User: The target is a STAS/SEC14 domain-containing protein from Aureispira sp.

Target sequence: MERKTKELLFILHPESIVETKVREGITELTLGELDNVTNAVNEIYDSNDEPKASLVIAPPFYLRKEVIKAYSTNNKMRYIALAIVANSFAARLVSGTLLGVRNRVALLQNKKATPSKVFADKEKAIEWLLLELKKVRK

Starting nanobody, numbered sequentially: QVQLVESGGGLVQAGGSLRLSCAASGSIDDGLLIGWYRQAPGKQRELVAAITSDGEPYYADSVKGRFTLSRDNAKNTVYLQMNSLKPEDTAVYYCNVLLGRGYWGQGTQVTVSS

This is the structural model for those sequences.
């Protein structure tokens, strides 16, 4: 199952992992697409009742500060675990900041933070997400 | 891109065994995660077992203890040994790269009679 916005591609895989990556030819993420992203994500998570994990491929470009803030605070994901694949120092730094904001928001709402990690290696991220999915299925 | 071909399916009585093979056209050590999936009629395709980069296999709970993954890197082949088969294991079995781009082989039919 796939959903697209102007800037992002979302793929629900048979493993119950939702993969998110930048569409071909896109060189920045913008605030104007936030509502479209929210709608695409909701359609995917509403497609069935199975627990789902999220795999995000970090974009190959820097994000503006306002974009990082908006995506880290607007992203009410129903995933049981989040992995971000970031293979550059800059991408890892941005990803770590985003996760830090999300974890602080969860703490202020008196909620348990969703397990989240940054990986350099996509295969290790997938392996970790499969283990997290196994925990919640039983 | 790596091509994957499934084989080894058949008809077997409950309690029996089958070994499925997934032959790859290229090296499976290049960071590719290979999984076995199954699809019963009218059901969604589900992940059954996967080879990990560290060699520790993933198994769905429905098959844990009954199914065993192995691989032969010299032959670029992944095997699924299926023991203690049950009628609910009846499905078409597929191998694929985890989070693949929707390329599926013909699969191999496994039918377990009661």
């Amino acid at each position: 199952m796939e959903r697209k916005t102007k800037e992002l591609l979302f793929i629900l895989h048979p493993e119950s992992i939702v993969e998110t990556k930048v569409r071909e030819g896109i060189t920045e993420l913008t605030l104007g697409e936030l509502d479209n992203v929210t709608n695409a994500v909701n359609e995917i998570y509403d497609s069935n009742d199975e627990p789902k994990a999220s795999l995000v491929i970090a974009p190959p470009f820097y994000l503006r500060k306002e974009v990082i803030k908006a995506y880290s605070t607007n992203n009410k994901m129903r995933y049981i675990a989040l992995a971000i694949v970031a293979n550059s120092f800059a991408a890892r730094l941005v990803s770590g900041t985003l996760l830090g904001v999300r974890n602080r928001v969860a703490l202020l709402q008196n909620k348990k933070a969703t397990p989240s990690k940054v990986f350099a290696d996509k295969e290790k991220a997938i392996e970790w997400l499969l283990l997290e999915l196994k925990k919640v299925r039983k | 891109q790596v091509q994957l071909v499934e084989s080894g399916g058949g008809l077997v009585q409950a309690g029996g065994s089958l070994r499925l093979s997934c032959a790859a056209s290229g090296s499976i050590d290049d960071g590719l995660l290979i999984g076995w999936y199954r699809q019963a009629p009218g059901k969604q395709r589900e992940l059954v077992a996967a080879i990990t980069s560290d060699g520790e296999p993933y198994y769905a709970d429905s098959v844990k203890g009954r199914f065993t993954l192995s691989r032969d890197n010299a032959k670029n082949t992944v095997y699924l040994q299926m023991n203690s088969l049950k009628p609910e294991d009846t499905a078409v079995y597929y191998c694929n790269v985890l989070l693949g781009r929707g390329y599926w082989g013909q699969g191999t039919q496994v039918t377990v009679s009661s």

All structures and binding changes here are predictions, not measurements.

In the first trial, should L98V with L99F be considered a gain-of-binding variant?

Model: No, it is predicted to lose binding. In the starting design, both CDR3 leucines rest against target I126, and L99 also meets H13, E15 and I17, with a backbone hydrogen bond to E15. The variant has no reliable pose. Shortening one side chain while enlarging its neighbor may spoil the fit. The start remains the incumbent, the best design so far.

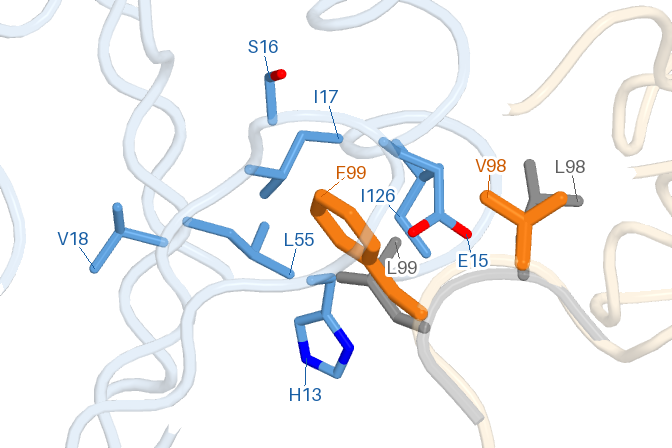
L98V and L99F overlaid on the earlier pose near target H13, E15, I17 and I126, with old side chains gray, new ones orange and target residues blue. Dashes in these pictures mark polar contacts in a single prediction; the text counts only contacts that most of the models share.

User: Consider Y59R with L99A. Does it raise, lower or preserve binding?

Model: It lowers predicted binding, and no dependable pose emerges. Y59, in CDR2, only grazes target K134, where arginine could bring like charges together. Alanine would remove most of L99's packing surface. Either could be responsible.

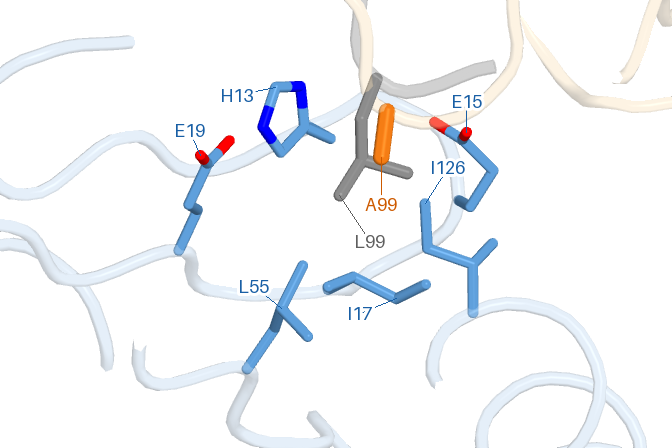
L99A beside target H13, E15, I17 and I126.

User: What would you expect T52V with L99I to do to binding strength?

Model: Probably weaken it. T52, in CDR2, lies against target E127, and valine removes a hydroxyl beside that acid. Isoleucine keeps L99's size but branches nearer the backbone. The model cannot place this variant confidently, so neither explanation can be checked.

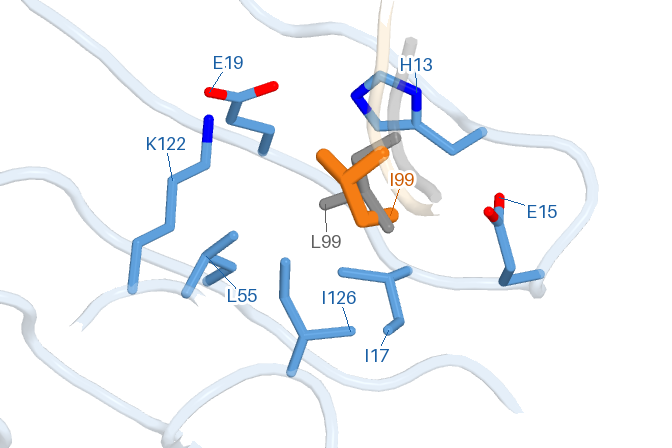
L99I among target H13, E15, I17 and I126.

User: Is L32K something I'd regret ordering, binding-wise?

Model: No, predicted binding improves greatly. L32, in CDR1, has no consistent target contact, whereas lysine forms a salt bridge with target E123. Pairing a long, positive side chain with this helix's acid plausibly explains the gain, even though binder T52 stops packing on E127. This becomes the incumbent.

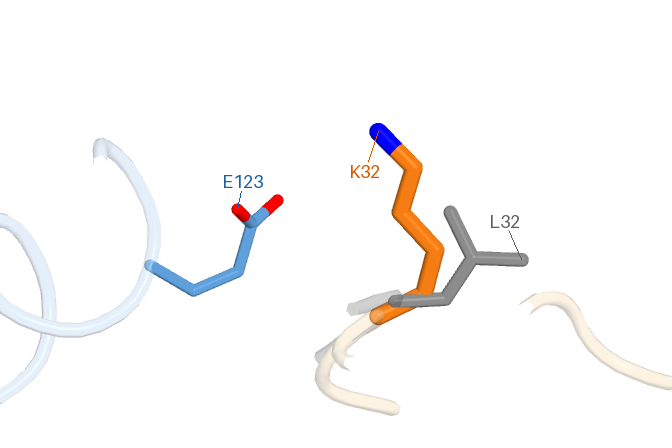
L32K next to target E123.

User: Does G31R count as a gain-of-binding variant?

Model: No, the prediction is roughly neutral. Glycine and arginine at this CDR1 position both just brush target E123, so the added charge finds no firm partner. A salt bridge appears between binder D54 and target K124, without evident benefit. The incumbent stays.

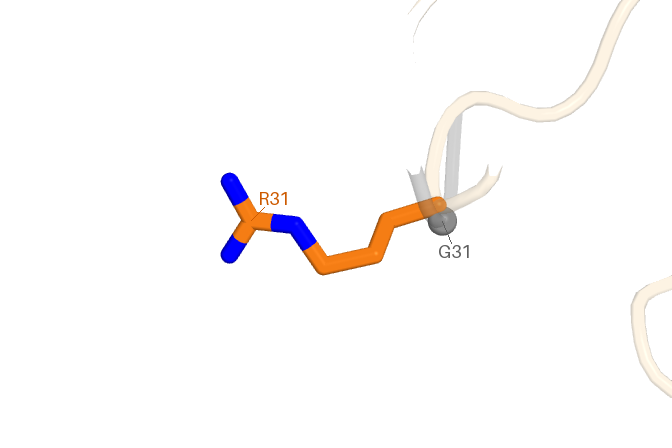
G31R, with no target residue close enough to draw.

User: Consider G31A with I34M. Does it raise, lower or preserve binding?

Model: It lowers it in the model. Alanine, like glycine, hardly touches target E123, and CDR1 position 34 makes no steady contact with either side chain. Binder T52 regains its packing on E127, but the bridge from K32 to E123 disappears. A subtle shift in the loop may be the cost. The pair is not kept.

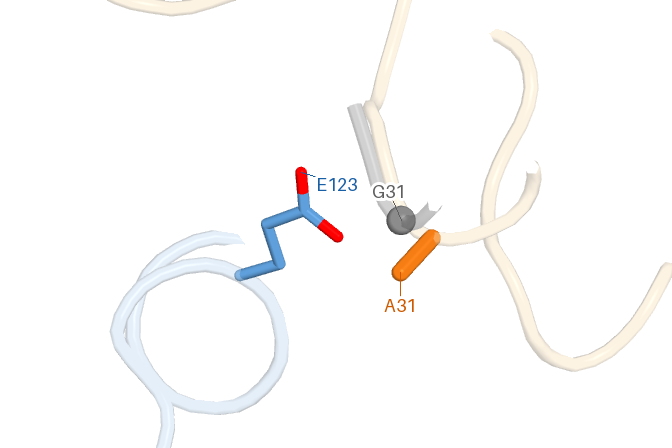
G31A near target E123.

User: What would you expect from I34M with R101S?

Model: Probably stronger binding. R101, in CDR3, bridges to target E2 and packs against I11, but also sits near the positive K21. Serine gives up all of these interactions. M34 still has no lasting contact, while binder T52 again meets E127. Relief of charge repulsion might help, though the contacts don't clearly explain the gain and neither substitution is isolated. Both join the incumbent.

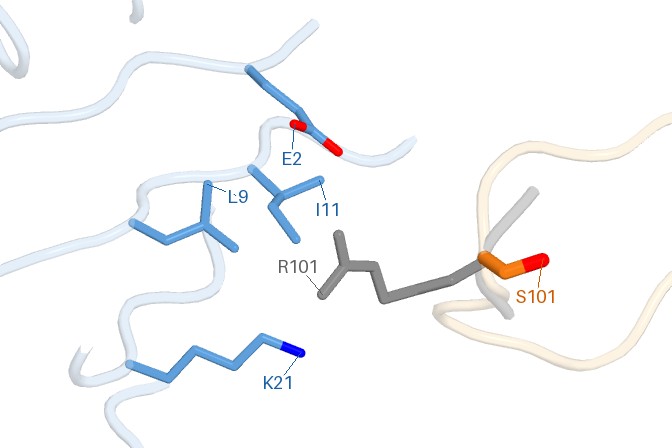
R101S with target E2, L9, I11 and K21.

User: Would I regret ordering K32Y with L99H?

Model: Probably; predicted binding gets much worse, with no trustworthy pose. Tyrosine cannot maintain K32's salt bridge to target E123, and histidine puts a polar ring where L99 packs against I17 and I126. Two contact sites change at once, so this trial cannot divide the blame.

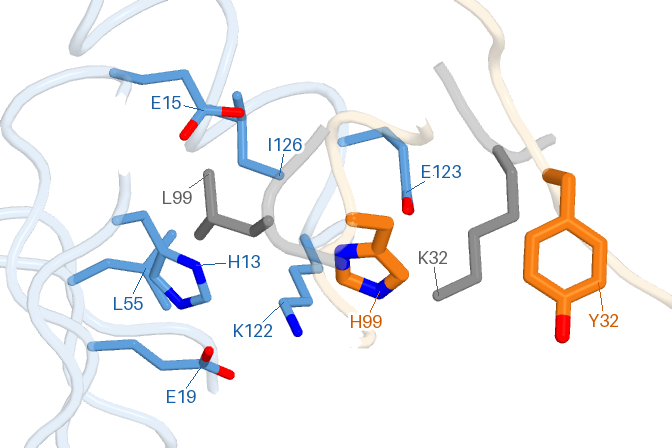
K32Y and L99H overlaid on the earlier pose, near target H13, E15, E123 and I126.

User: Should L33H with Y58I be considered a gain-of-binding variant?

Model: No, a large loss is predicted. L33, in CDR1, spans target E123, I126 and E127. Histidine packs only on E123, hydrogen-bonding to its backbone. In CDR2, I58 keeps the tyrosine's contact with target L130 and adds L131, but binder Y59 loses a backbone hydrogen bond to K134, and D61 loses its salt bridge to the same lysine. The new contacts apparently cannot compensate for these losses along the helix.

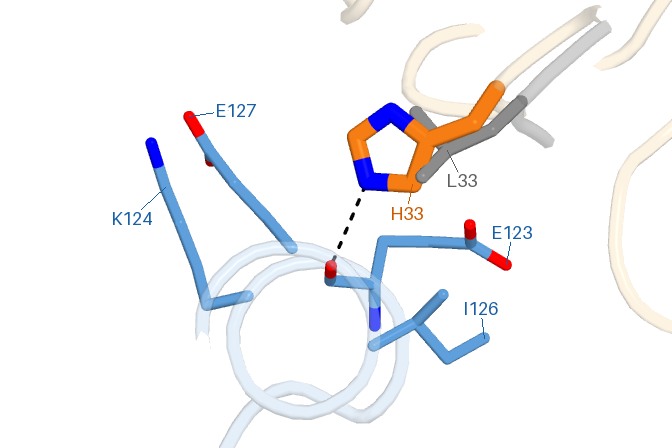
L33H beside target E123, K124, I126 and E127.

User: Consider K32L with L98V. Is binding raised, lowered or preserved?

Model: Sharply lowered, by prediction, and the pose becomes uncertain. Restoring leucine at 32 removes the charge that pairs with target E123. Valine may be too short to reach E15 and I126 as the incumbent's L98 does. The starting design has a pose with L32, which casts some suspicion on L98V, although the background differs.

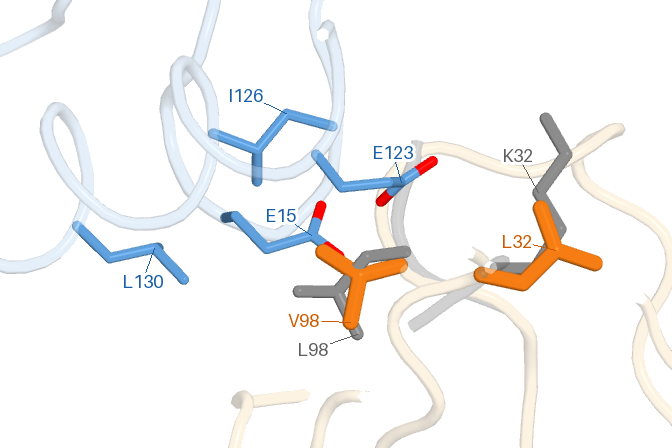
K32L and L98V with target E15, E123, I126 and L130.

User: What would you expect L33R with L99I to do?

Model: Probably weaken binding a great deal. R33 gains a salt bridge to target E127 and a backbone hydrogen bond to E123, but loses leucine's packing, including that on I126. I99 retains the contacts of L99, while binder L98 loses touch with E15. This suggests that a salt bridge is a poor exchange for nonpolar packing at 33, though I99 may contribute.

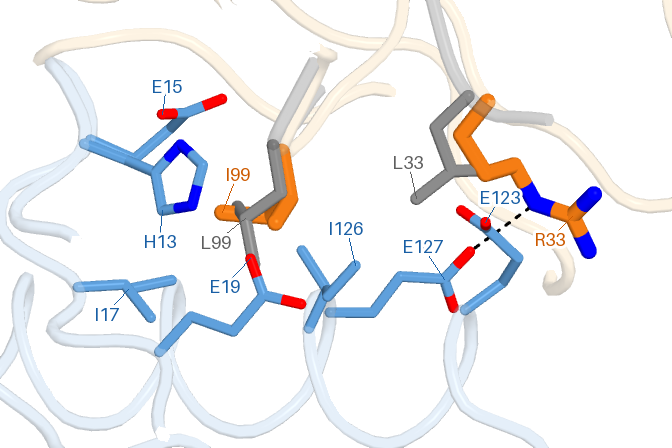
L33R and L99I among target H13, E15, I17, E123, I126 and E127.

User: Is K32Y alone something I'd regret ordering?

Model: Probably; predicted binding falls steeply. The salt bridge to target E123 gives way to no credible pose at all. This substitution could by itself account for the earlier loss with L99H, and it supports the inference that position 32 benefits from a positive charge.

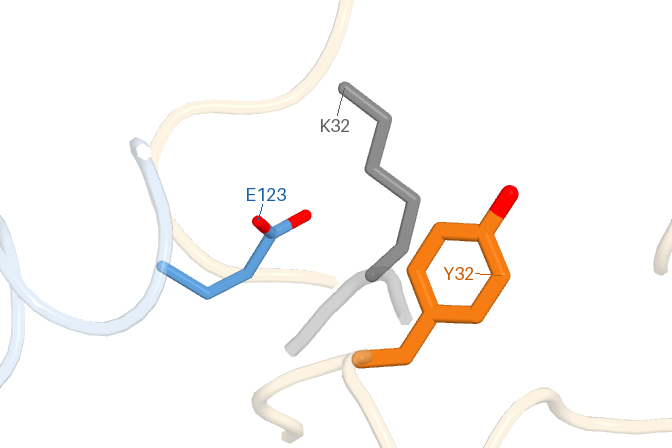
K32Y near target E123.

User: Is L33T with S53V a gain-of-binding variant?

Model: No, it is predicted to lose heavily. T33 hydrogen-bonds to target E123 but gives up leucine's packing across E123, I126 and E127. S53, in CDR2, hydrogen-bonds to target K124 and E127, whereas valine holds no stable contact. Either loss could matter, but a polar replacement for L33 again accompanies a large decline.

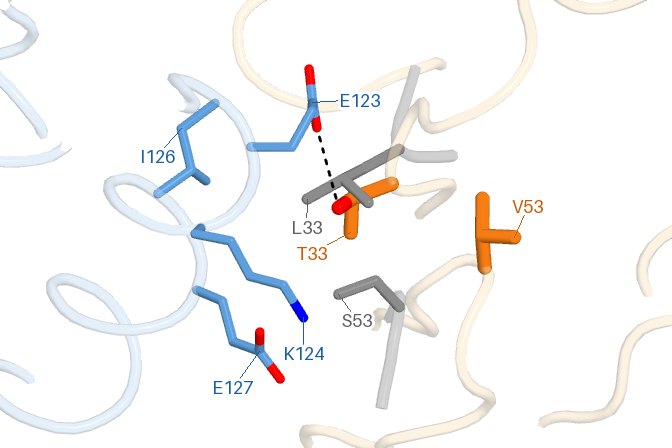
L33T and S53V with target E123, K124, I126 and E127.

User: Consider S53Y with L98D. Does it raise, lower or preserve binding?

Model: It lowers predicted binding greatly, leaving no convincing pose. Aspartate replaces L98's nonpolar surface with a negative charge beside target E15 and I126, risking both repulsion and lost packing. Tyrosine might also crowd the spot where S53 bonds to K124 and E127. Their separate effects are unknown.

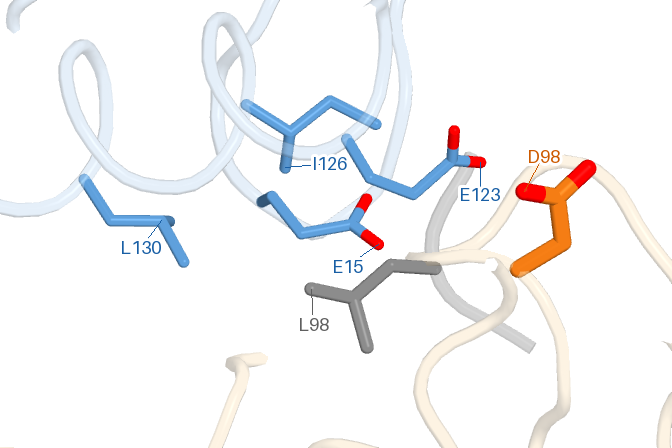
L98D overlaid on the earlier pose, near target E15, E123, I126 and L130.

User: What would you expect from G31R now that the incumbent carries M34 and S101?

Model: Probably nothing much. As before, arginine only skims target E123, just as glycine does. An acid nearby seems insufficient when the side chain doesn't engage it. G31 stays.

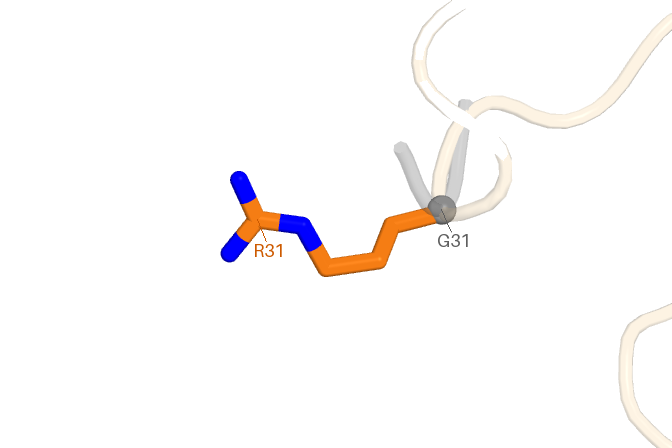
G31R, with no target residue within drawing range.

User: Would I regret ordering T52N with S53R?

Model: No, predicted binding improves. N52 keeps threonine's packing against target E127 and adds a hydrogen bond to it. R53 loses serine's bonds to K124 and E127 and forms no steady replacement, so those bonds appear dispensable here. Binder L33 gains a backbone hydrogen bond to E123, while binder E56 comes near the like-charged E127. The asparagine's amide is a plausible source of the gain, but it is not tested alone. Both substitutions enter the incumbent.

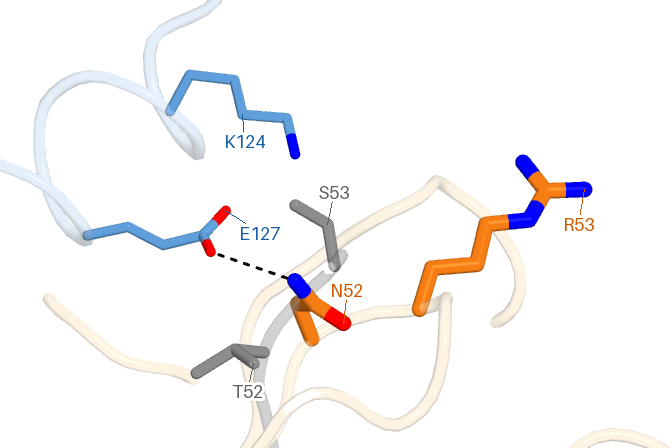
T52N and S53R beside target K124 and E127.

User: Which design is best overall?

Model: This incumbent, carrying L32K, I34M, T52N, S53R and R101S. It has a confidently modelled interface and is predicted to bind far better than the start.

Final sequence: QVQLVESGGGLVQAGGSLRLSCAASGSIDDGKLMGWYRQAPGKQRELVAAINRDGEPYYADSVKGRFTLSRDNAKNTVYLQMNSLKPEDTAVYYCNVLLGSGYWGQGTQVTVSS

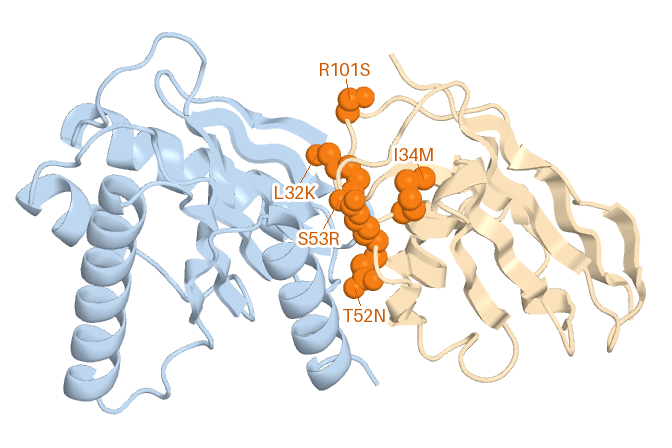
The final complex, with the target pale blue, the binder pale orange and side chains that differ from the start as orange spheres.

User: What does this target want from a binder?

Model: The predictions favor nonpolar packing around target I126, with polar partners for the neighboring acids. Binder leucines 33, 98 and 99 all meet I126, and L99 also reaches H13, E15, I17 and E19. Every variant replacing one of these leucines fares worse, though each carries a second substitution.

The clearest single gain is lysine at binder position 32, paired with target E123. Asparagine at 52 appears to suit E127. Further along the helix, binder L47 and Y58 cover L130, while Y59's backbone and D61 hold K134. Framework residues Y37 and W104 rest on target P14, with Y37 also hydrogen-bonding to E15. These framework contacts are never directly varied.

The predictions argue against removing the charge at 32, trading the leucines' packing for polar contacts, or changing their size and branching. Arginine at 31 offers no predicted benefit, and the contacts of arginine at 101 appear expendable.